The target was YncA, an L-amino acid N-acyltransferase from Clostridium. Its binding site consisted mostly of loops, with contributions from helices and strands, and mixed charged side chains with tyrosine rings.

Target sequence: MIRRATLDDLESIMEIIKDTVMEMNKEGNYQWNSSYPLEADFIKDIKKGELFLEEEHGEVLGFICLNMSEAEEYKELKWDFEGEAVVIHRMAVNPKSRNKGVGSKLMNYAEEFALSNNISYIKTDTNEINIKMNNLFKKCGYKLFGKVQLKGYDSLFPCYGKAINK

Starting minibinder, 78 residues: QPLERFSFNFTEEALRRIIRQAERSGNPEAVRLARELAAAIREIRAKGIDPDEADSSDPYGELGEARQLHAKLERALQ

Structure prediction before any mutation:
């Protein structure tokens, strides 16, 4: 069941982060690391009501951050939409819960969240070397609109968008 | 000695400790990264960017860059 995260969920969230960062860094992906994301980042997400999680039998299986905050670099791209969009941020599936469809459930929730806010478009980005996330976005019907250079990163970030129909 | 954990609120004393740690490592890349990190933190402050008010939890802009410099420095010191 997907629900809004609370501060009581922080320990579970940070355990997922620890495992996820370890895996990503072993694969040479340093998008997440010891300096990002931090516990304080999730406290802010939770206080804003922007962090949602999939929970089953008292176990947190994954989470997703949703808001309307776009990177300045998104302006470099020719999107097929004008107006306010939902933006997917900090999304992870508990490595112990892979192959249970958790990623797809979180993506479906992002679409439900957009519709419930009368928003008909979703944008997101990921590191080009994050094969799993790039594949998930494509599987969910997102279109690639280009790649942007984020300050401090050695790689490019593919940016995806999807029109959400009622 | 592990690198001090990242904070946007590193004091000037903390930044000097970080630079000295990089210097003692003998690794020129670590020294460059430590100096760039210190410059990035000082510029964030000079611009009046408040990490708590901005969308600082995302990997964007100067805030994201500072985090990446710290992470690169940590790897260079390992």
């Amino acid at each position: 069941m997907i629900r809004r995260a609370t501060l009581d969920d922080l320990e579970s969230i940070m355990e997922i982060i620890k495992d996820t960062v370890m895996e990503m860094n072993k694969e040479g992906n340093y998008q997440w690391n010891s300096s990002y994301p931090l516990e304080a980042d999730f406290i802010k997400d939770i206080k804003k009501g922007e962090l949602f999680l999939e929970e089953e039998h008292g176990e947190v299986l994954g989470f997703i951050c949703l808001n309307m905050s776009e990177a300045e670099e998104y302006k470099e791209l020719k999107w097929d939409f004008e107006g306010e969009a939902v933006v997917i941020h900090r999304m992870a599936v508990n490595p112990k819960s892979r192959n249970k469809g958790v990623g797809s459930k979180l993506m479906n929730y992002a679409e439900e969240f957009a519709l419930s806010n009368n928003i008909s478009y979703i944008k997101t980005d990921t590191n080009e070397i994050n094969i799993k996330m790039n594949n998930l976005f494509k599987k969910c019907g997102y279109k690639l609109f280009g790649k942007v250079q984020l300050k401090g990163y050695d790689s490019l970030f593919p940016c995806y968008g999807k029109a959400i129909n009622k | 000695q592990p690198l001090e954990r990242f904070s946007f609120n590193f004091t000037e004393e903390a930044l000097r400790r970080i630079i000295r740690q990089a210097e003692r490592s003998g690794n020129p890349e670590a020294v460059r990264l430590a100096r760039e990190l210190a410059a990035a933190i000082r510029e964030i402050r000079a611009k009046g960017i408040d990490p708590d008010e901005a969308d600082s939890s995302d990997p964007y802009g100067e805030l994201g860059e500072a985090r990446q410099l710290h992470a690169k420095l940590e790897r260079a010191l390992q």

The starting binder met this site mainly through its third helix and the preceding loop. The loop lay against target Tyr36, Lys44, Ser69 and Arg90, while the helix touched the target stretches Asn33 to Tyr36 and Lys151 to Asp154. All structures and binding effects here were computed, and none was measured experimentally. Each mutant was made from, and compared with, the best binder so far, called the baseline.

The mutation p.Ser57Glu was predicted to weaken binding. In the binder loop, Ser57 had hydrogen-bonded to target Arg90. Glutamate formed a salt bridge there and reached target Asn67, Ser69 and His89, but it also approached target Asp45 and Glu50. Repulsion from these acids may have outweighed the new contacts.

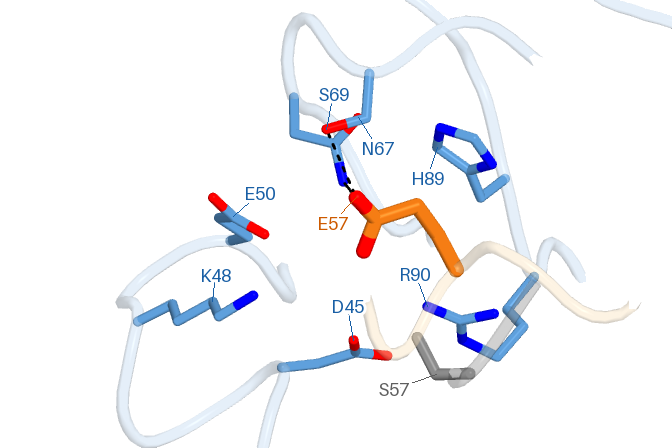
The p.Ser57Glu site, with the old side chain gray, the new one orange, and target residues including Asp45, Glu50 and Arg90 blue. In every panel, a dashed line is a polar contact in that particular model; the text goes by what most predictions agree on, which may be fewer bonds.

The p.Pro59Gln mutant was a better predicted binder and became the baseline. Glutamine preserved this loop position's packing against target Tyr36 and added a hydrogen bond to target Gln31, while binder Asp58 gained a salt bridge with target Lys44. The amide probably helped by offering hydrogen bonds that a proline ring cannot.

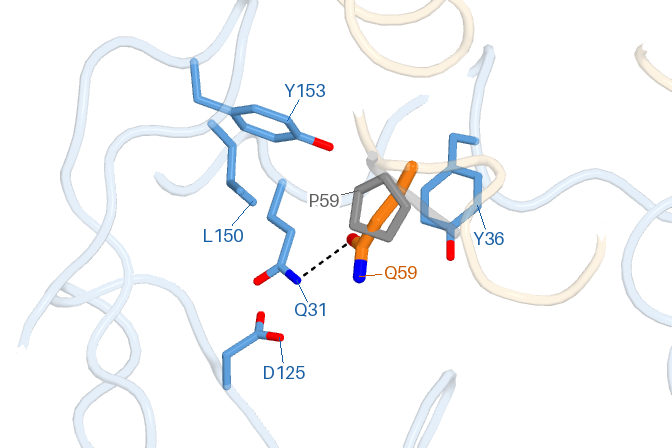
The p.Pro59Gln site with target Gln31 and Tyr36.

With p.Ser56His/p.Lys72Thr, the design was far less likely to bind, by the model. Binder Ser56, in the loop, had hydrogen-bonded to target Asn67 and Arg90, and binder Lys72, in the helix, had engaged target Asp154 and the Gly152 backbone. Neither replacement held a lasting contact, and bonds to target Lys44, Ser69 and Lys151 disappeared elsewhere. The damage could not be assigned to either mutation alone.

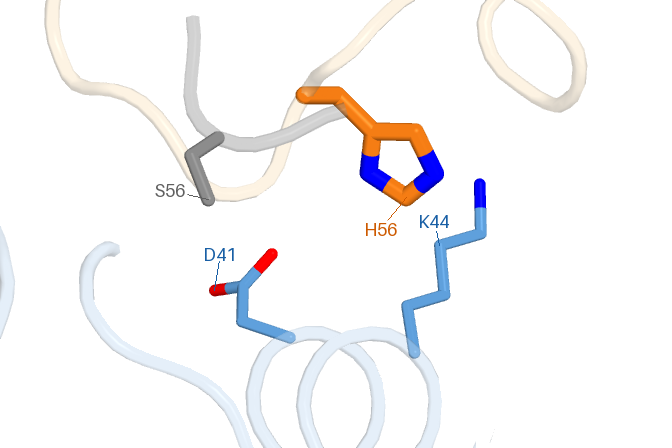
The p.Ser56His site with target Asp41 and Lys44, the old binder overlaid on the new pose.

Predicted binding was essentially unchanged by p.Asn9Glu, which was not kept. Neither side chain at this loop position engaged the target consistently. Binder Gln59 lost its hydrogen bond to target Gln31, suggesting that this particular bond was dispensable.

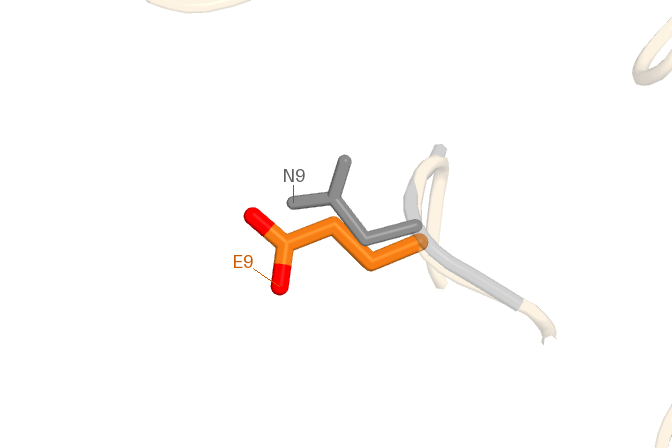
The p.Asn9Glu site, with no target residue near enough to draw.

The mutation p.Gln59Phe was expected to reduce affinity. Phenylalanine still rested against target Tyr36 but could not hydrogen-bond to target Gln31. Both proline and phenylalanine thus fared worse than glutamine, which suggested that the position rewarded polarity as well as packing.

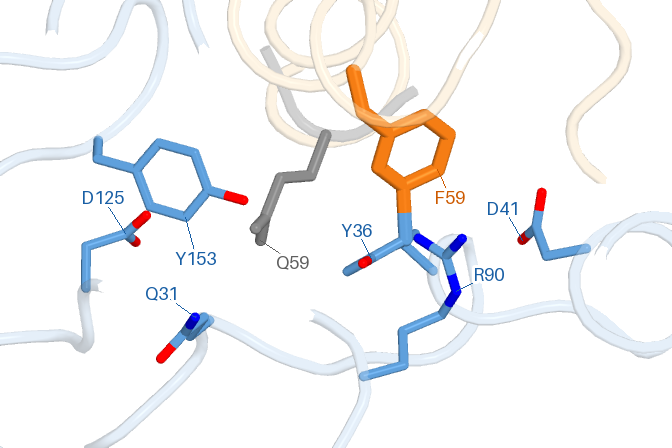
The p.Gln59Phe site with target Gln31, Tyr36 and Arg90.

The p.Ser57Asp mutant was about as likely to bind as the baseline, by the model, so serine stayed. Binder Ser57 by now only grazed target Ser69. Aspartate bonded to target Ser69 and His89 and formed a salt bridge with target Arg90, without the longer glutamate's approach to like charges. However, binder Asp55 and Ser56 lost hydrogen bonds, perhaps cancelling the gain.

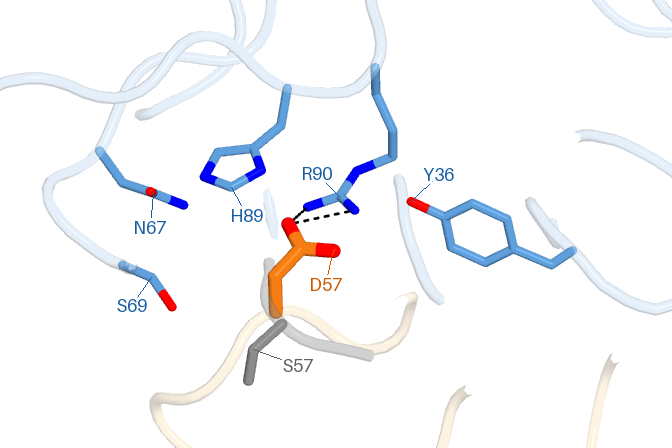
The p.Ser57Asp site with target Ser69, His89 and Arg90.

Introducing p.Arg67Pro gave a poorer predicted binder. From the third helix, Arg67 had packed against target Ser35 and Tyr36, hydrogen-bonded to the Ser35 backbone and paired with target Asp41. Proline retained only the Ser35 packing, and binder Asp58 and Gln59 lost polar contacts too. Lacking a backbone amide hydrogen, proline may also have strained the helix.

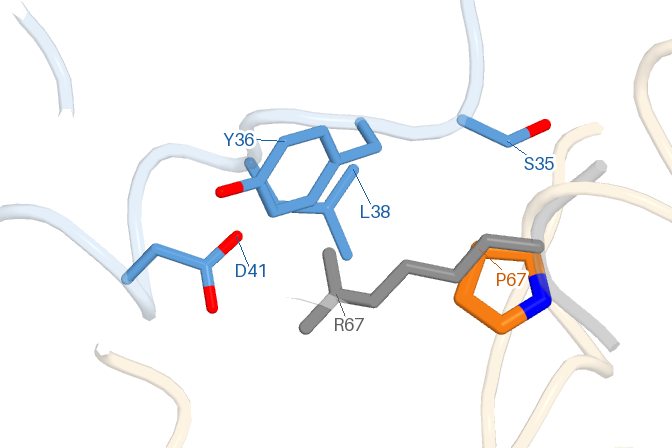
The p.Arg67Pro site with target Ser35, Tyr36 and Asp41.

Expected affinity stayed about level with p.Asp52Tyr, and the baseline stood. Both aspartate and tyrosine merely brushed target Lys44 from the loop. Hydrogen bonds from binder Pro51 to target Lys44 and from binder Gln68 to target Asn33 disappeared without evident cost.

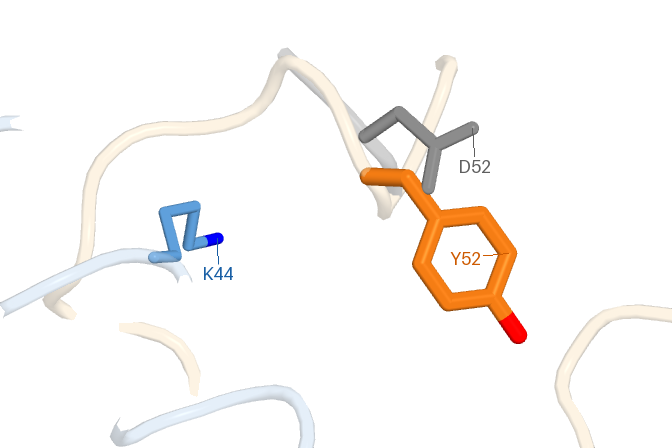
The p.Asp52Tyr site with target Lys44.

The mutation p.Ser56Asp was predicted neither to strengthen nor to weaken binding appreciably, and was set aside. Aspartate kept the hydrogen bond to target Asn67, touched target His89 and replaced the hydrogen bond to target Arg90 with a salt bridge. Its closeness to target Asp45 and Glu50, along with lost loop bonds to target Ser69 and Lys44, plausibly offset that attraction.

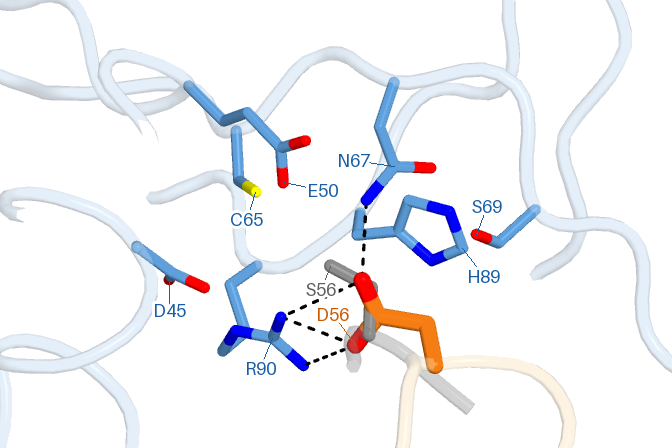
The p.Ser56Asp site with target Asp45, Glu50, Asn67 and Arg90.

The p.Phe6Tyr/p.Gln68Asn mutant was predicted to bind much more weakly. Binder Phe6 had packed against target Ser35 from a loop, whereas tyrosine only skimmed target Leu38. In the helix, binder Gln68 had hydrogen-bonded to target Asn33 and Tyr153, but the shorter asparagine bonded to the target Gly152 backbone instead. Lost reach was a plausible cause, although other contacts shifted and the mutations were not tested separately.

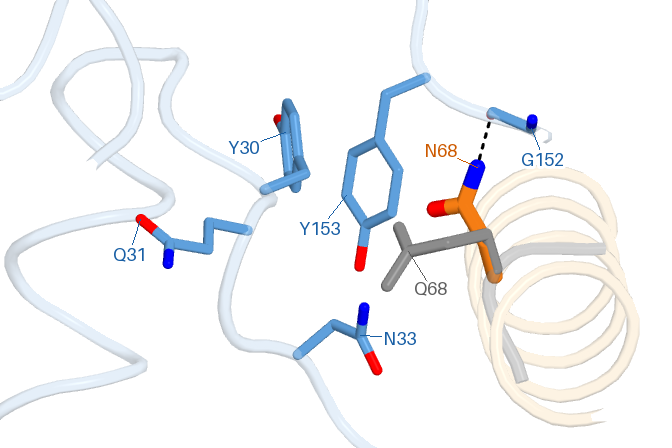
The p.Gln68Asn site with target Asn33, Gly152 and Tyr153.

The mutation p.Asp58Pro was expected to enhance affinity and was carried forward. Binder Asp58 had formed a salt bridge with target Lys44 but sat near the like charge of target Asp41. Proline packed against target Tyr36, Asp41 and Arg90, and binder Gln59 switched its hydrogen bonding from target Gln31 to His89 and Arg90. Relief of repulsion, added packing and a stiffer loop may all have contributed.

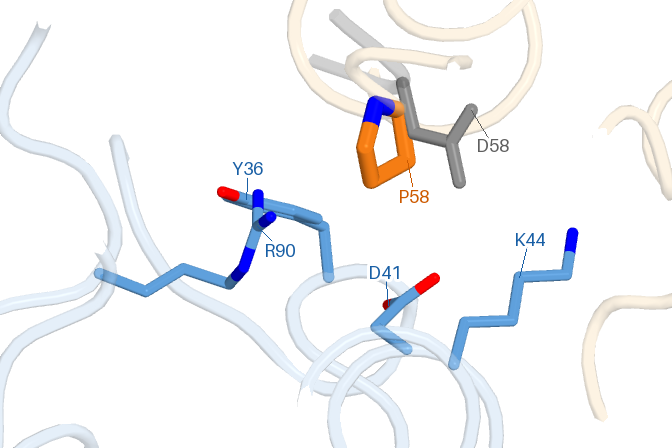
The p.Asp58Pro site with target Tyr36, Asp41, Lys44 and Arg90.

On this baseline, p.Arg67Asn was predicted to weaken binding. Asparagine still lay against target Ser35 and Tyr36 but lost the Ser35 backbone bond and the salt bridge with target Asp41. Since proline had forfeited the same interactions, arginine's length and positive charge appeared to matter.

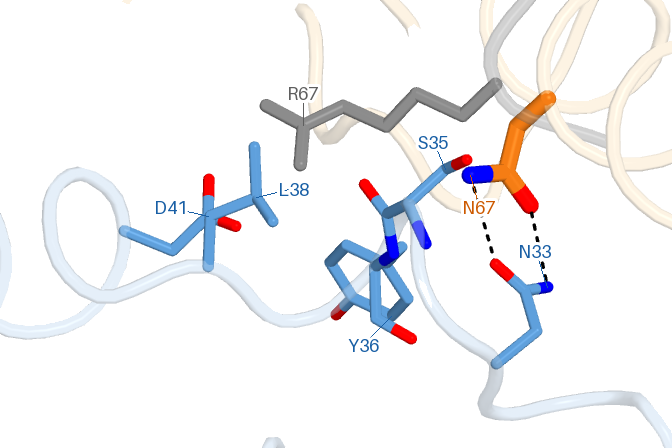
The p.Arg67Asn site with target Ser35, Tyr36 and Asp41.

The p.Asp52Ser/p.Gln68Gly mutant was a far poorer predicted binder. Serine gave up the salt bridge that binder Asp52 made with target Lys44 in this baseline. Glycine, having no side chain, lost the hydrogen bonds to target Asn33 and Tyr153 and most of the packing against Gly152 and Tyr153. It may also have loosened the helix, though each mutation's share remained unknown.

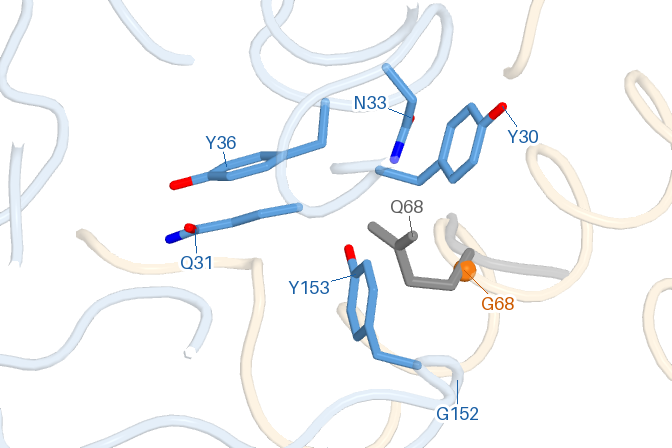
The p.Gln68Gly site with target Asn33, Gly152 and Tyr153.

By the model, p.Asp55Trp made the design much less likely to bind. Binder Asp55 had hydrogen-bonded to target Ser69 from the loop. The mutant could not be placed reliably on the target, so its contacts offered no explanation.

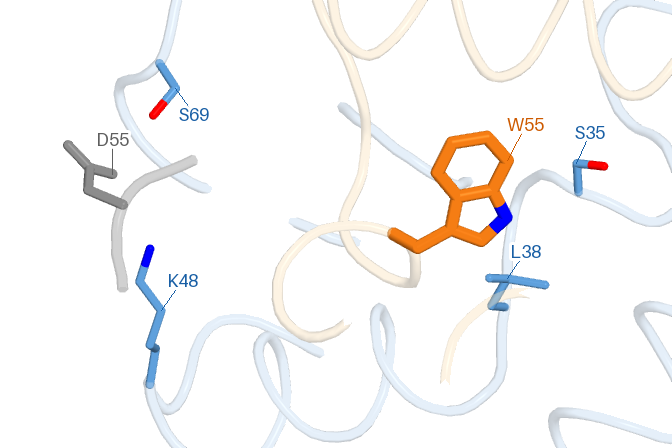
The p.Asp55Trp site with target Lys48 and Ser69, the mutant overlaid on the earlier design's pose.

The p.Asp52Tyr/p.Glu53Asp mutant was predicted to bind more tightly and became the baseline. Tyrosine surrendered the salt bridge with target Lys44 and found no stable partner. Binder Asp53, unlike the glutamate before it, engaged that lysine through a backbone hydrogen bond, and binder Ser56 bonded to it as well. The loop may have settled better around the lysine. Although p.Asp52Tyr alone had been neutral, that was on an earlier baseline, so the credit belonged to the pair.

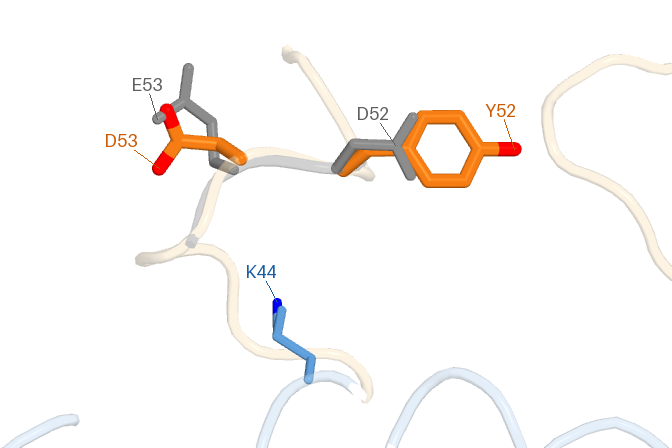
The p.Asp52Tyr/p.Glu53Asp sites with target Lys44.

The mutation p.Gln68Lys was expected to reduce affinity sharply. Lysine preserved the packing against target Gly152 and Tyr153 but lost the hydrogen bonds to target Asn33, Tyr153 and the Gln31 backbone. Binder Gln59 lost its hydrogen bonds too. Glutamine's amide can both donate and accept hydrogen bonds, and the site seemed to need that group at that reach.

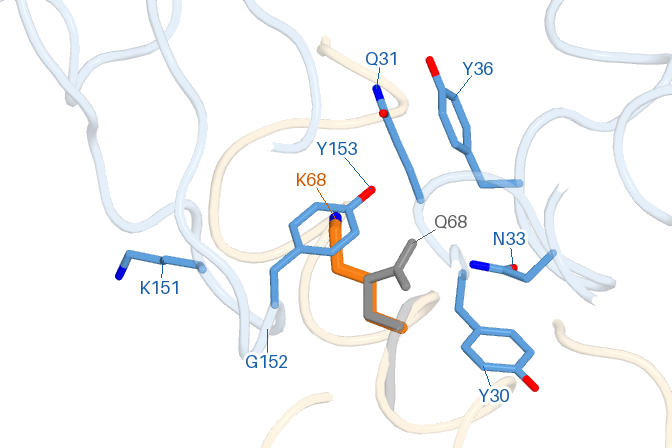
The p.Gln68Lys site with target Gln31, Asn33, Gly152 and Tyr153.

The best design overall carried p.Asp52Tyr/p.Glu53Asp/p.Asp58Pro/p.Pro59Gln. It was a far better predicted binder than the start, with a confidently modelled interface.

Final sequence: QPLERFSFNFTEEALRRIIRQAERSGNPEAVRLARELAAAIREIRAKGIDPYDADSSPQYGELGEARQLHAKLERALQ

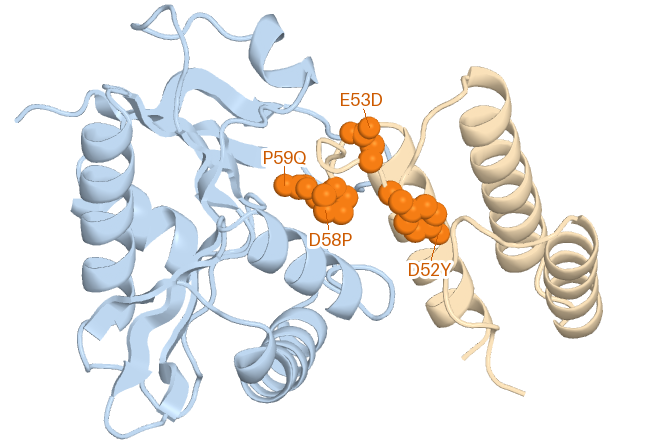
The final complex, with the target pale blue, the binder pale orange and side chains that differ from the start as orange spheres.

In the binder's third helix, the predictions favored glutamine at 68, hydrogen-bonding to target Asn33 and Tyr153, and a long, positive arginine at 67, reaching target Asp41. Binder Lys72 paired with target Asp154 and binder Phe6 packed against target Ser35, but each was changed only alongside another residue. Binder Tyr60, which lay against target Leu150 and bonded to target Asp125, went untested.

In the binder loop, the predictions favored proline at 58, a polar glutamine at 59, and Tyr52 together with Asp53. They gave no reward for acids at 56 or 57, despite salt bridges with target Arg90. They argued against tryptophan at 55, phenylalanine at 59, and replacements at 67 or 68 that sacrificed the polar bonds, even where packing survived.